User: A phenylalanine sits in a loop beside the strands of the site on my target, a DP-EP family protein from Chromatiales. What suits this surface?

Target: MPFCDAASPIELRVTLDKNKQAQFSYAQSGTFCDGNVELTENTTITYQLVPHKKSPKGLRITGAGFTNAFDGHIEQVTVSSDGQSIQLENNIENSGVSKYQFIFASDENDLLLVSPDPQVVNKGDDPE

Starting minibinder: SRMEKVTEELKELRDIFASIFKDMMKENGTKYAKAFFRKEDKYGDPWHVYQKIRERKDGSYDVDFVATAKGEVIRFIN

Co-folded model of the target and the binder:
Amino acid sequence: MPFCDAASPIELRVTLDKNKQAQFSYAQSGTFCDGNVELTENTTITYQLVPHKKSPKGLRITGAGFTNAFDGHIEQVTVSSDGQSIQLENNIENSGVSKYQFIFASDENDLLLVSPDPQVVNKGDDPE
Amino acid sequence: SRMEKVTEELKELRDIFASIFKDMMKENGTKYAKAFFRKEDKYGDPWHVYQKIRERKDGSYDVDFVATAKGEVIRFIN
């Protein structure tokens, strides 16, 4: 599954399976991607929730957590007022990887759906 | 009081997220985590939360939790 394109919003879908376990997928323009992005310039990355019949009712993004972020990569996190999108402002001054998880709430669960850890790969000036 | 109930709610939130991110830090082999999120309290008032967690050299954790709302700041540090 390919990396997502950082220049366009990434659609994020969260659904519950038969066992009420959260399932996450990412897409852009009808094509699946893995939620990861690779950057060669400063970029604001946008993830947008998409509606689905199997999503938790009232699903919204409340924030993000970072367990492997290097200083100077993710500068700011912004959640939309309706909780349907989240933006990460990324600085590529240093090469590296930032791993992050999104935090969600729903009408029945005030807390704690946590996404798998997508990542930002900053390549700096060394093109592949 | 209302503020005491909100403070208790935010302390529970701090502990829940601290536990989650400590587990993720251990799984990823990292010593640092931070989180930014928005939380409405039980009265419908929005709080912006910033939490930072750092593993000390002795294996204990620094946890810094800051919640801000209009006209209010609540902070827990240990």

Model: We can compare each variant with the template, meaning the best design so far. All structures and effects of edits here are inferred from computed predictions, not measured.

User: Binder A33, in the first strand, rests against target T67. Is A33→V beneficial, detrimental or neutral?

Model: Neutral, by prediction, so the template stays. Valine only grazes target G65, F66 and T67, and its extra bulk seems to add little.

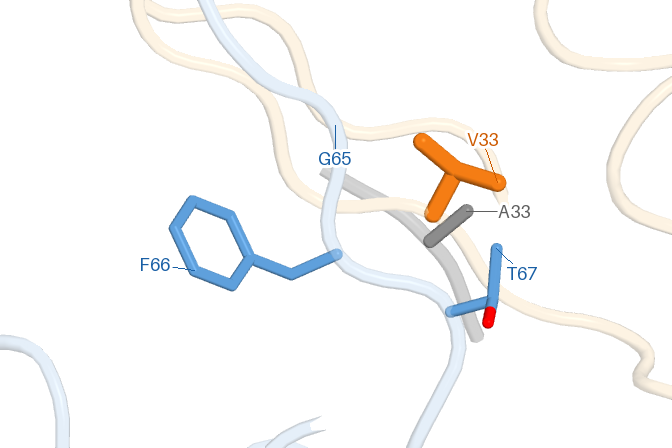
A33→V near target G65, F66 and T67, with the old side chain gray, the new one orange and target residues blue. The close-ups each come from a single predicted structure, whose polar contacts are dashed; the text follows the consensus of the predictions, so the two can differ.

User: Binder F21, in the first helix, packs against target G65 and I103. Does F21→H reduce the hold on the target?

Model: Yes, the predicted hold is greatly reduced, and no reliable bound arrangement emerges. Histidine is probably too polar for this hydrophobic patch.

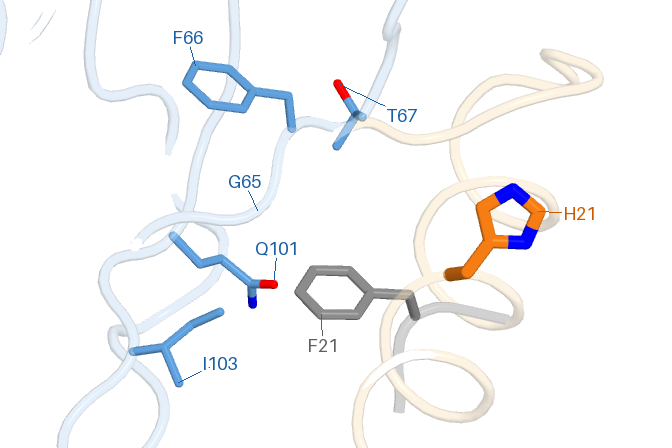
F21→H with target G65, I103 and their neighbors.

User: With F21→K at that same contact, does binding go down?

Model: Yes, predicted binding falls steeply, and the binder's placement is uncertain. Burying lysine's charge there is likely costly, so F21 stays.

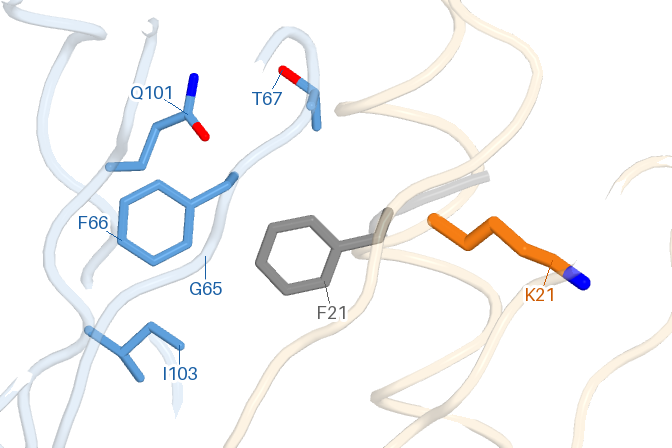
F21→K, laid onto the template's pose, near target G65 and I103.

User: Binder Y32, in the first strand, brushes target F66 and T67. Which label fits Y32→S?

Model: Strongly beneficial in the prediction, and this becomes the template. Serine hydrogen-bonds to target N68 and the A69 backbone, and nestles against A69 and F70, the loop phenylalanine. Binder K34 also gains a salt bridge to target E75 and a hydrogen bond to the I74 backbone. A small polar side chain may let strand and loop fit closely.

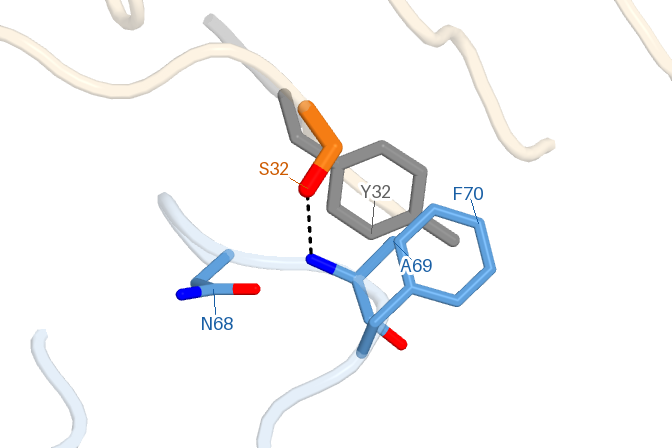
Y32→S beside target N68, A69 and F70.

User: Binder R54, in the second strand, lies against target F70. Does R54→N loosen the hold?

Model: Yes, the modelled hold is much looser. Asparagine makes no lasting target contact, and binder S32 loses its bond to target N68. Arginine's length is probably needed to reach the ring.

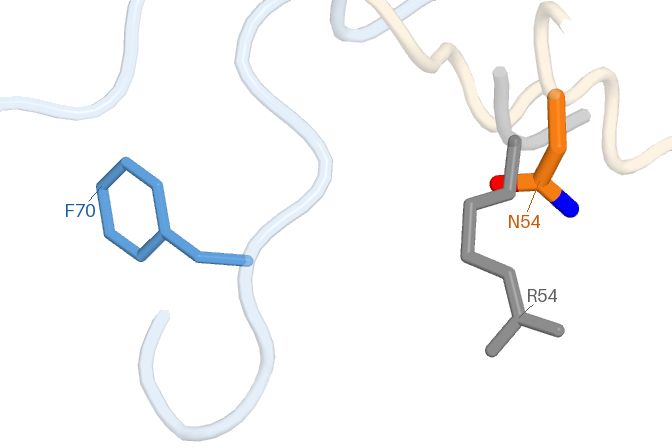
R54→N with target F70.

User: Binder F37, in the first strand, covers target T62 and I103. After F37→A, does binding drop?

Model: Yes, it is predicted to drop sharply, with no dependable pose. A methyl group likely leaves a gap where the ring sits.

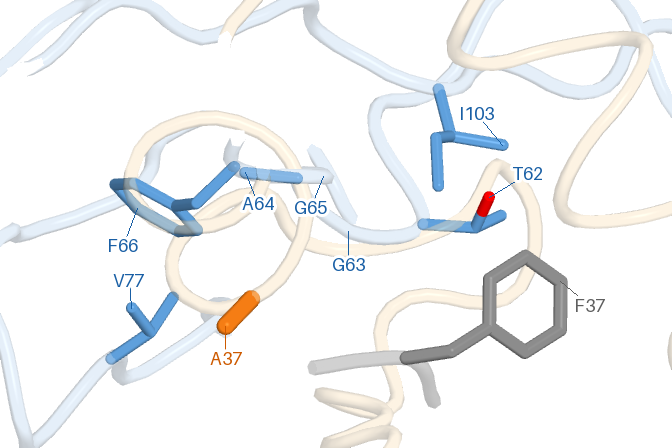
F37→A, laid onto the template's pose, near target T62 and I103.

User: How would you label F37→H, at the same contacts?

Model: Neutral, as computed, so F37 stays. Histidine keeps both contacts and adds a hydrogen bond to target T62, suggesting that a ring filling this space can be somewhat polar.

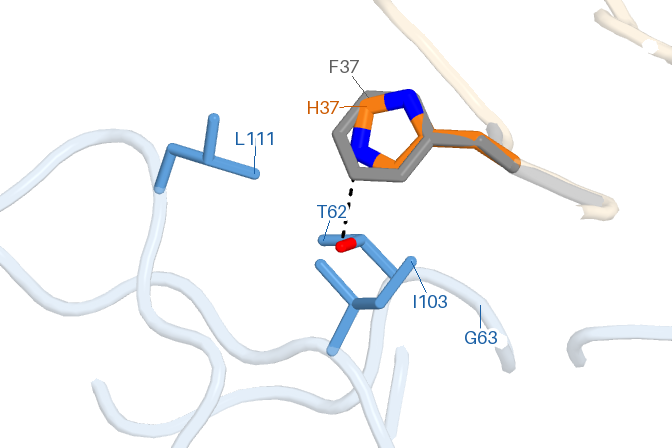
F37→H among target T62, G63, I103 and L111.

User: Binder A35, also in the first strand, lightly touches target A64 and G65. Does A35→K weaken the hold?

Model: Yes, the expected hold is far weaker, and the binder cannot be placed with confidence. There is probably no room for a long, charged side chain so near the target backbone.

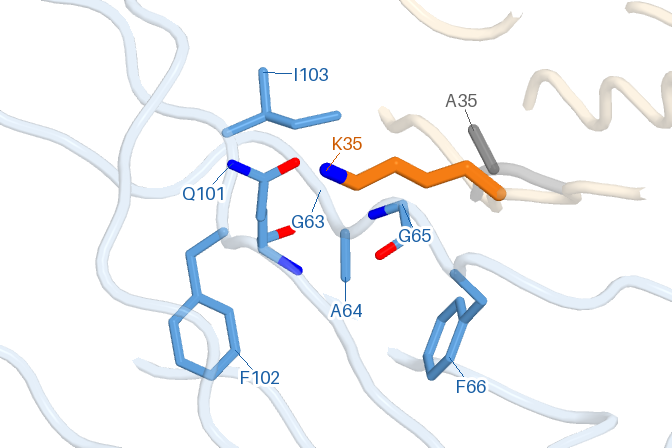
A35→K, laid onto the template's pose, near target A64, G65 and I103.

User: Binder M25, in the first helix, has no consistent target contact. Does binding fall with M25→I?

Model: No, predicted binding stays about level, and the template is unchanged. Isoleucine does not engage the target either, which may be why.

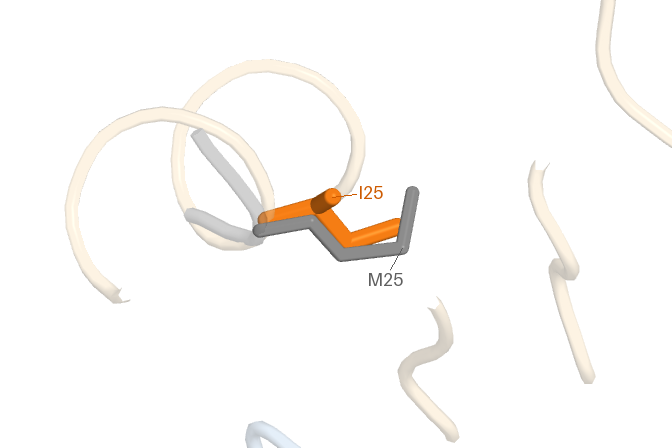
M25→I, with no target residue close enough to draw.

User: Binder I16, in the first helix, grazes target L111. Binder K34, in the first strand, pairs backbones with target F66 and touches F66 and A69, besides its links to I74 and E75. What is the verdict on I16→L + K34→T?

Model: Detrimental, by prediction. Leucine has no steady partner, and threonine keeps only the backbone pairing. Losing lysine's reach is a plausible cause, though neither edit is tested alone.

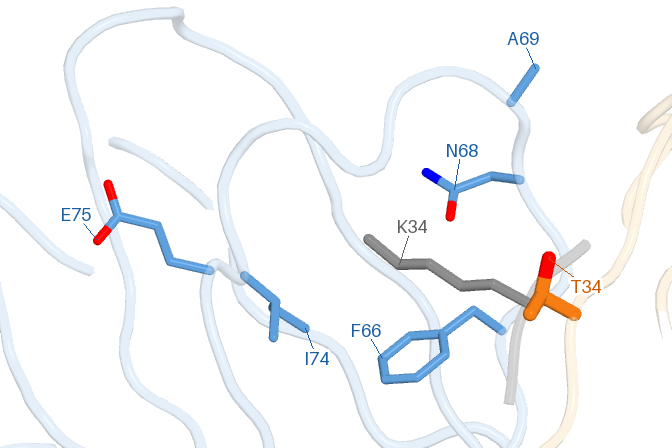
K34→T near target F66, A69, I74 and E75.

User: Binder K52, in the second strand, leans on target F70. Does K52→T reduce the hold?

Model: No, the modelled hold is essentially unaffected, and the template stays. Threonine only skims F70, while binder K34 trades its salt bridge for a bond to the target A69 backbone, perhaps offsetting the losses.

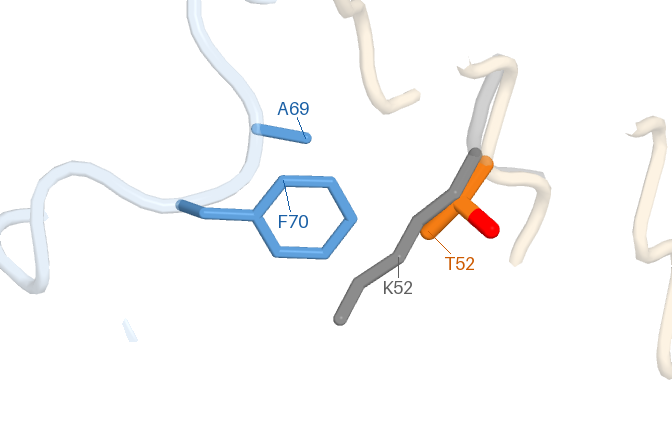
K52→T beside target A69 and F70.

User: Binder S32 bonds to target N68 and A69. Along the same strand, binder R38 pairs backbones with target T62 and touches V79. Does binding decline with S32→D + R38→W?

Model: Yes, computed binding declines a great deal. Yet aspartate bonds to the N68 and A69 backbones, and tryptophan keeps arginine's contacts. The contacts don't explain the loss, and either edit could be responsible.

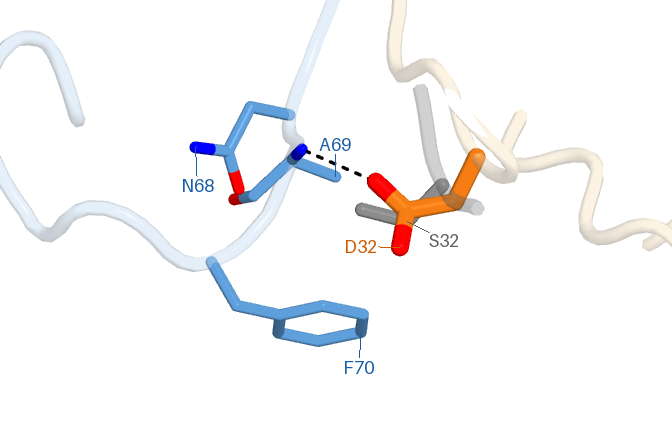
S32→D with target N68, A69 and F70.

User: And which label for S32→Q alone, replacing that serine against the target loop?

Model: Strongly detrimental in the prediction. Glutamine touches target A69 but loses both hydrogen bonds and the F70 contact, and binder K34 loses its salt bridge. Like tyrosine, it seems too large here.

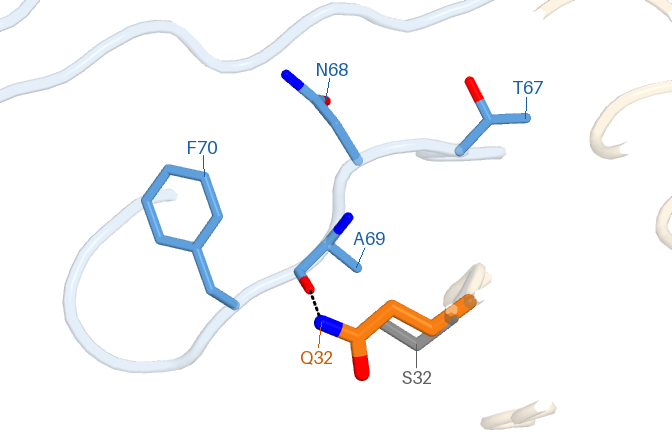
S32→Q beside target T67, N68, A69 and F70.

User: Binder N28, in the first helix, rests on target T67. Does N28→Q lessen the hold?

Model: No, the expected hold is about the same, so N28 stays. Glutamine adds a hydrogen bond to T67 while binder S32 loses one to target N68, possibly an even trade.

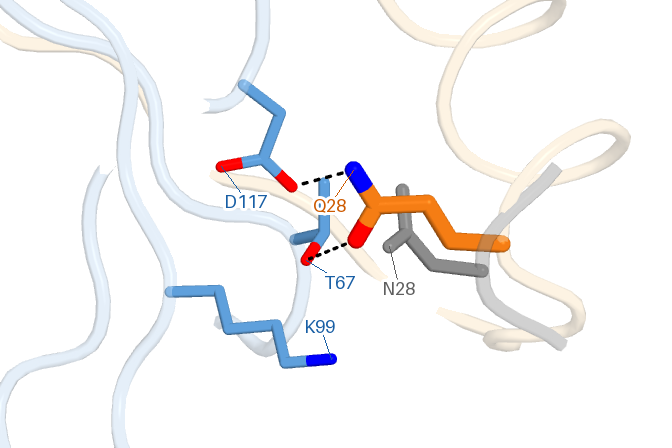
N28→Q near target T67, K99 and D117.

User: In the binder's second strand, Y50 just reaches target E75 and K52 lies against target F70. Does binding go down with Y50→R + K52→V?

Model: No, predicted binding goes up, and both edits enter the template. Arginine forms a salt bridge with E75, while valine maintains the F70 packing. Charge pairing and a nonpolar partner for the ring could both help, but their shares cannot be separated.

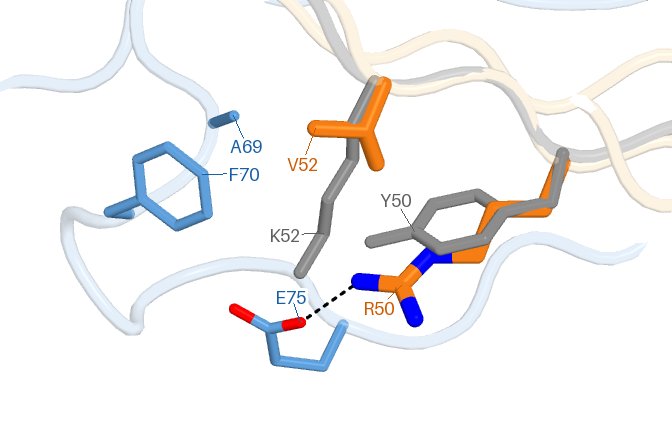
Y50→R + K52→V with target A69, F70 and E75.

User: Binder F17, in the first helix, presses on target I103 and L111. Is F17→L beneficial, detrimental or neutral?

Model: Beneficial, as modelled, and it is carried forward. Leucine only brushes I103, so the contacts don't account for the gain. Perhaps the smaller side chain eases crowding.

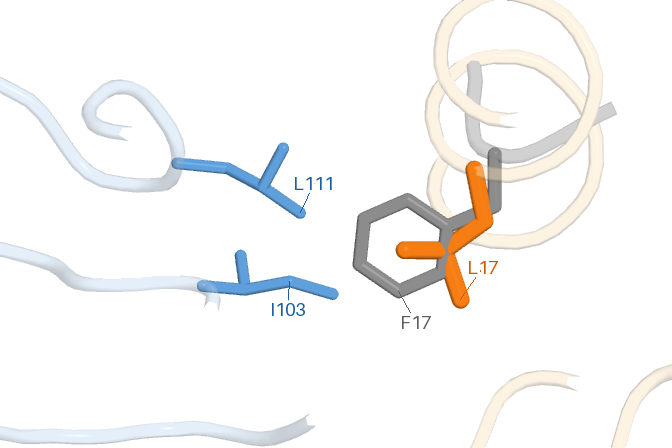
F17→L near target I103 and L111.

User: Binder F21 meets target G65 and I103, and binder F37 meets target T62, I103 and L111. Does F21→Y + F37→W reduce the hold?

Model: Yes, the predicted hold is reduced, although those contacts persist and tyrosine adds a hydrogen bond to the G65 backbone. Extra bulk or polarity at either position might be the cost.

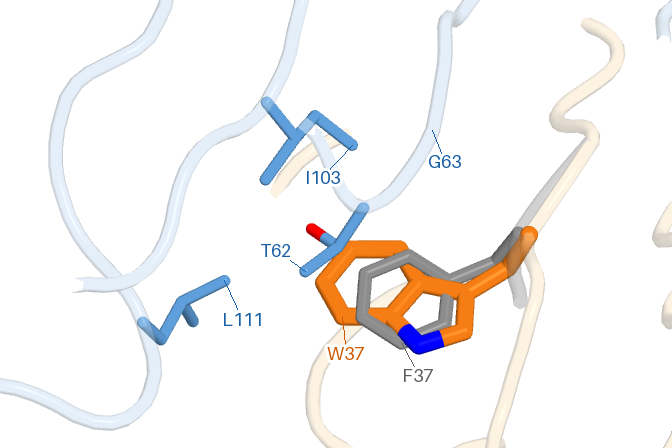
F37→W among target T62, G63, I103 and L111.

User: With F21→L alone, over target G65 and I103, does binding fall?

Model: No, computed binding rises, making this the template. Leucine lightly touches target G65 and F66, and binder A33 now packs against target T67. Leucine may let the binder settle closer without bringing in the polarity of histidine, lysine or tyrosine.

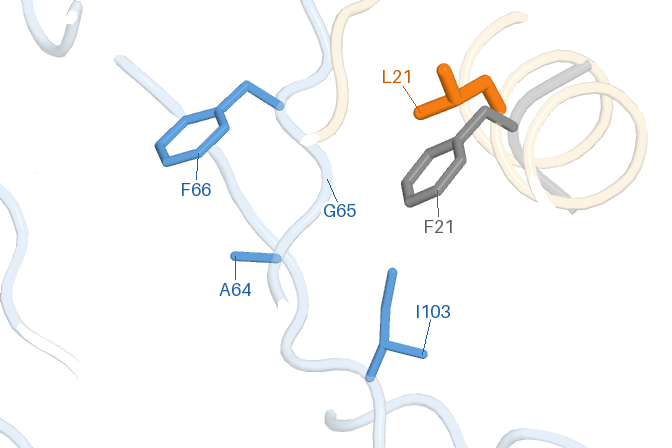
F21→L near target A64, G65, F66 and I103.

User: Which design ranks highest overall?

Model: This template, carrying F17→L + F21→L + Y32→S + Y50→R + K52→V. It is predicted to bind far better than the start, with a confidently modelled interface.

Its sequence: SRMEKVTEELKELRDILASILKDMMKENGTKSAKAFFRKEDKYGDPWHVRQVIRERKDGSYDVDFVATAKGEVIRFIN

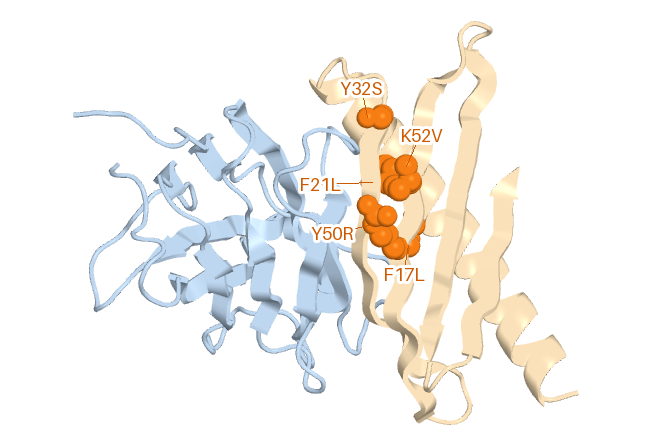
The whole final complex, with the target pale blue, the binder pale orange and side chains that differ from the start as orange spheres.

User: So what does this target want from a binder?

Model: The predictions favor a paired strand, with binder K34, F36 and R38 bonding backbone to backbone with target F66, A64 and T62. Along it, binder F36 covers target F66 and V77, and position 37 favors a ring, phenylalanine or histidine, over target T62 and I103.

At the target loop, they favor a small hydrogen-bonding serine at binder position 32, with binder V52 and the long R54 against target F70. Nearby, the positive binder K34 and R50 pair with target E75.

On the binder helix, they favor leucine over phenylalanine at 17 and 21. Binder I16 and I20 cover target L112, while binder M24, N28 and the loop residue T30 gather around target T67.

They disfavor polar or charged residues at binder position 21, bulk at 32, lysine at 35, and shortening 37 or 54 until it loses its partners. An added hydrogen bond does not by itself promise better predicted binding.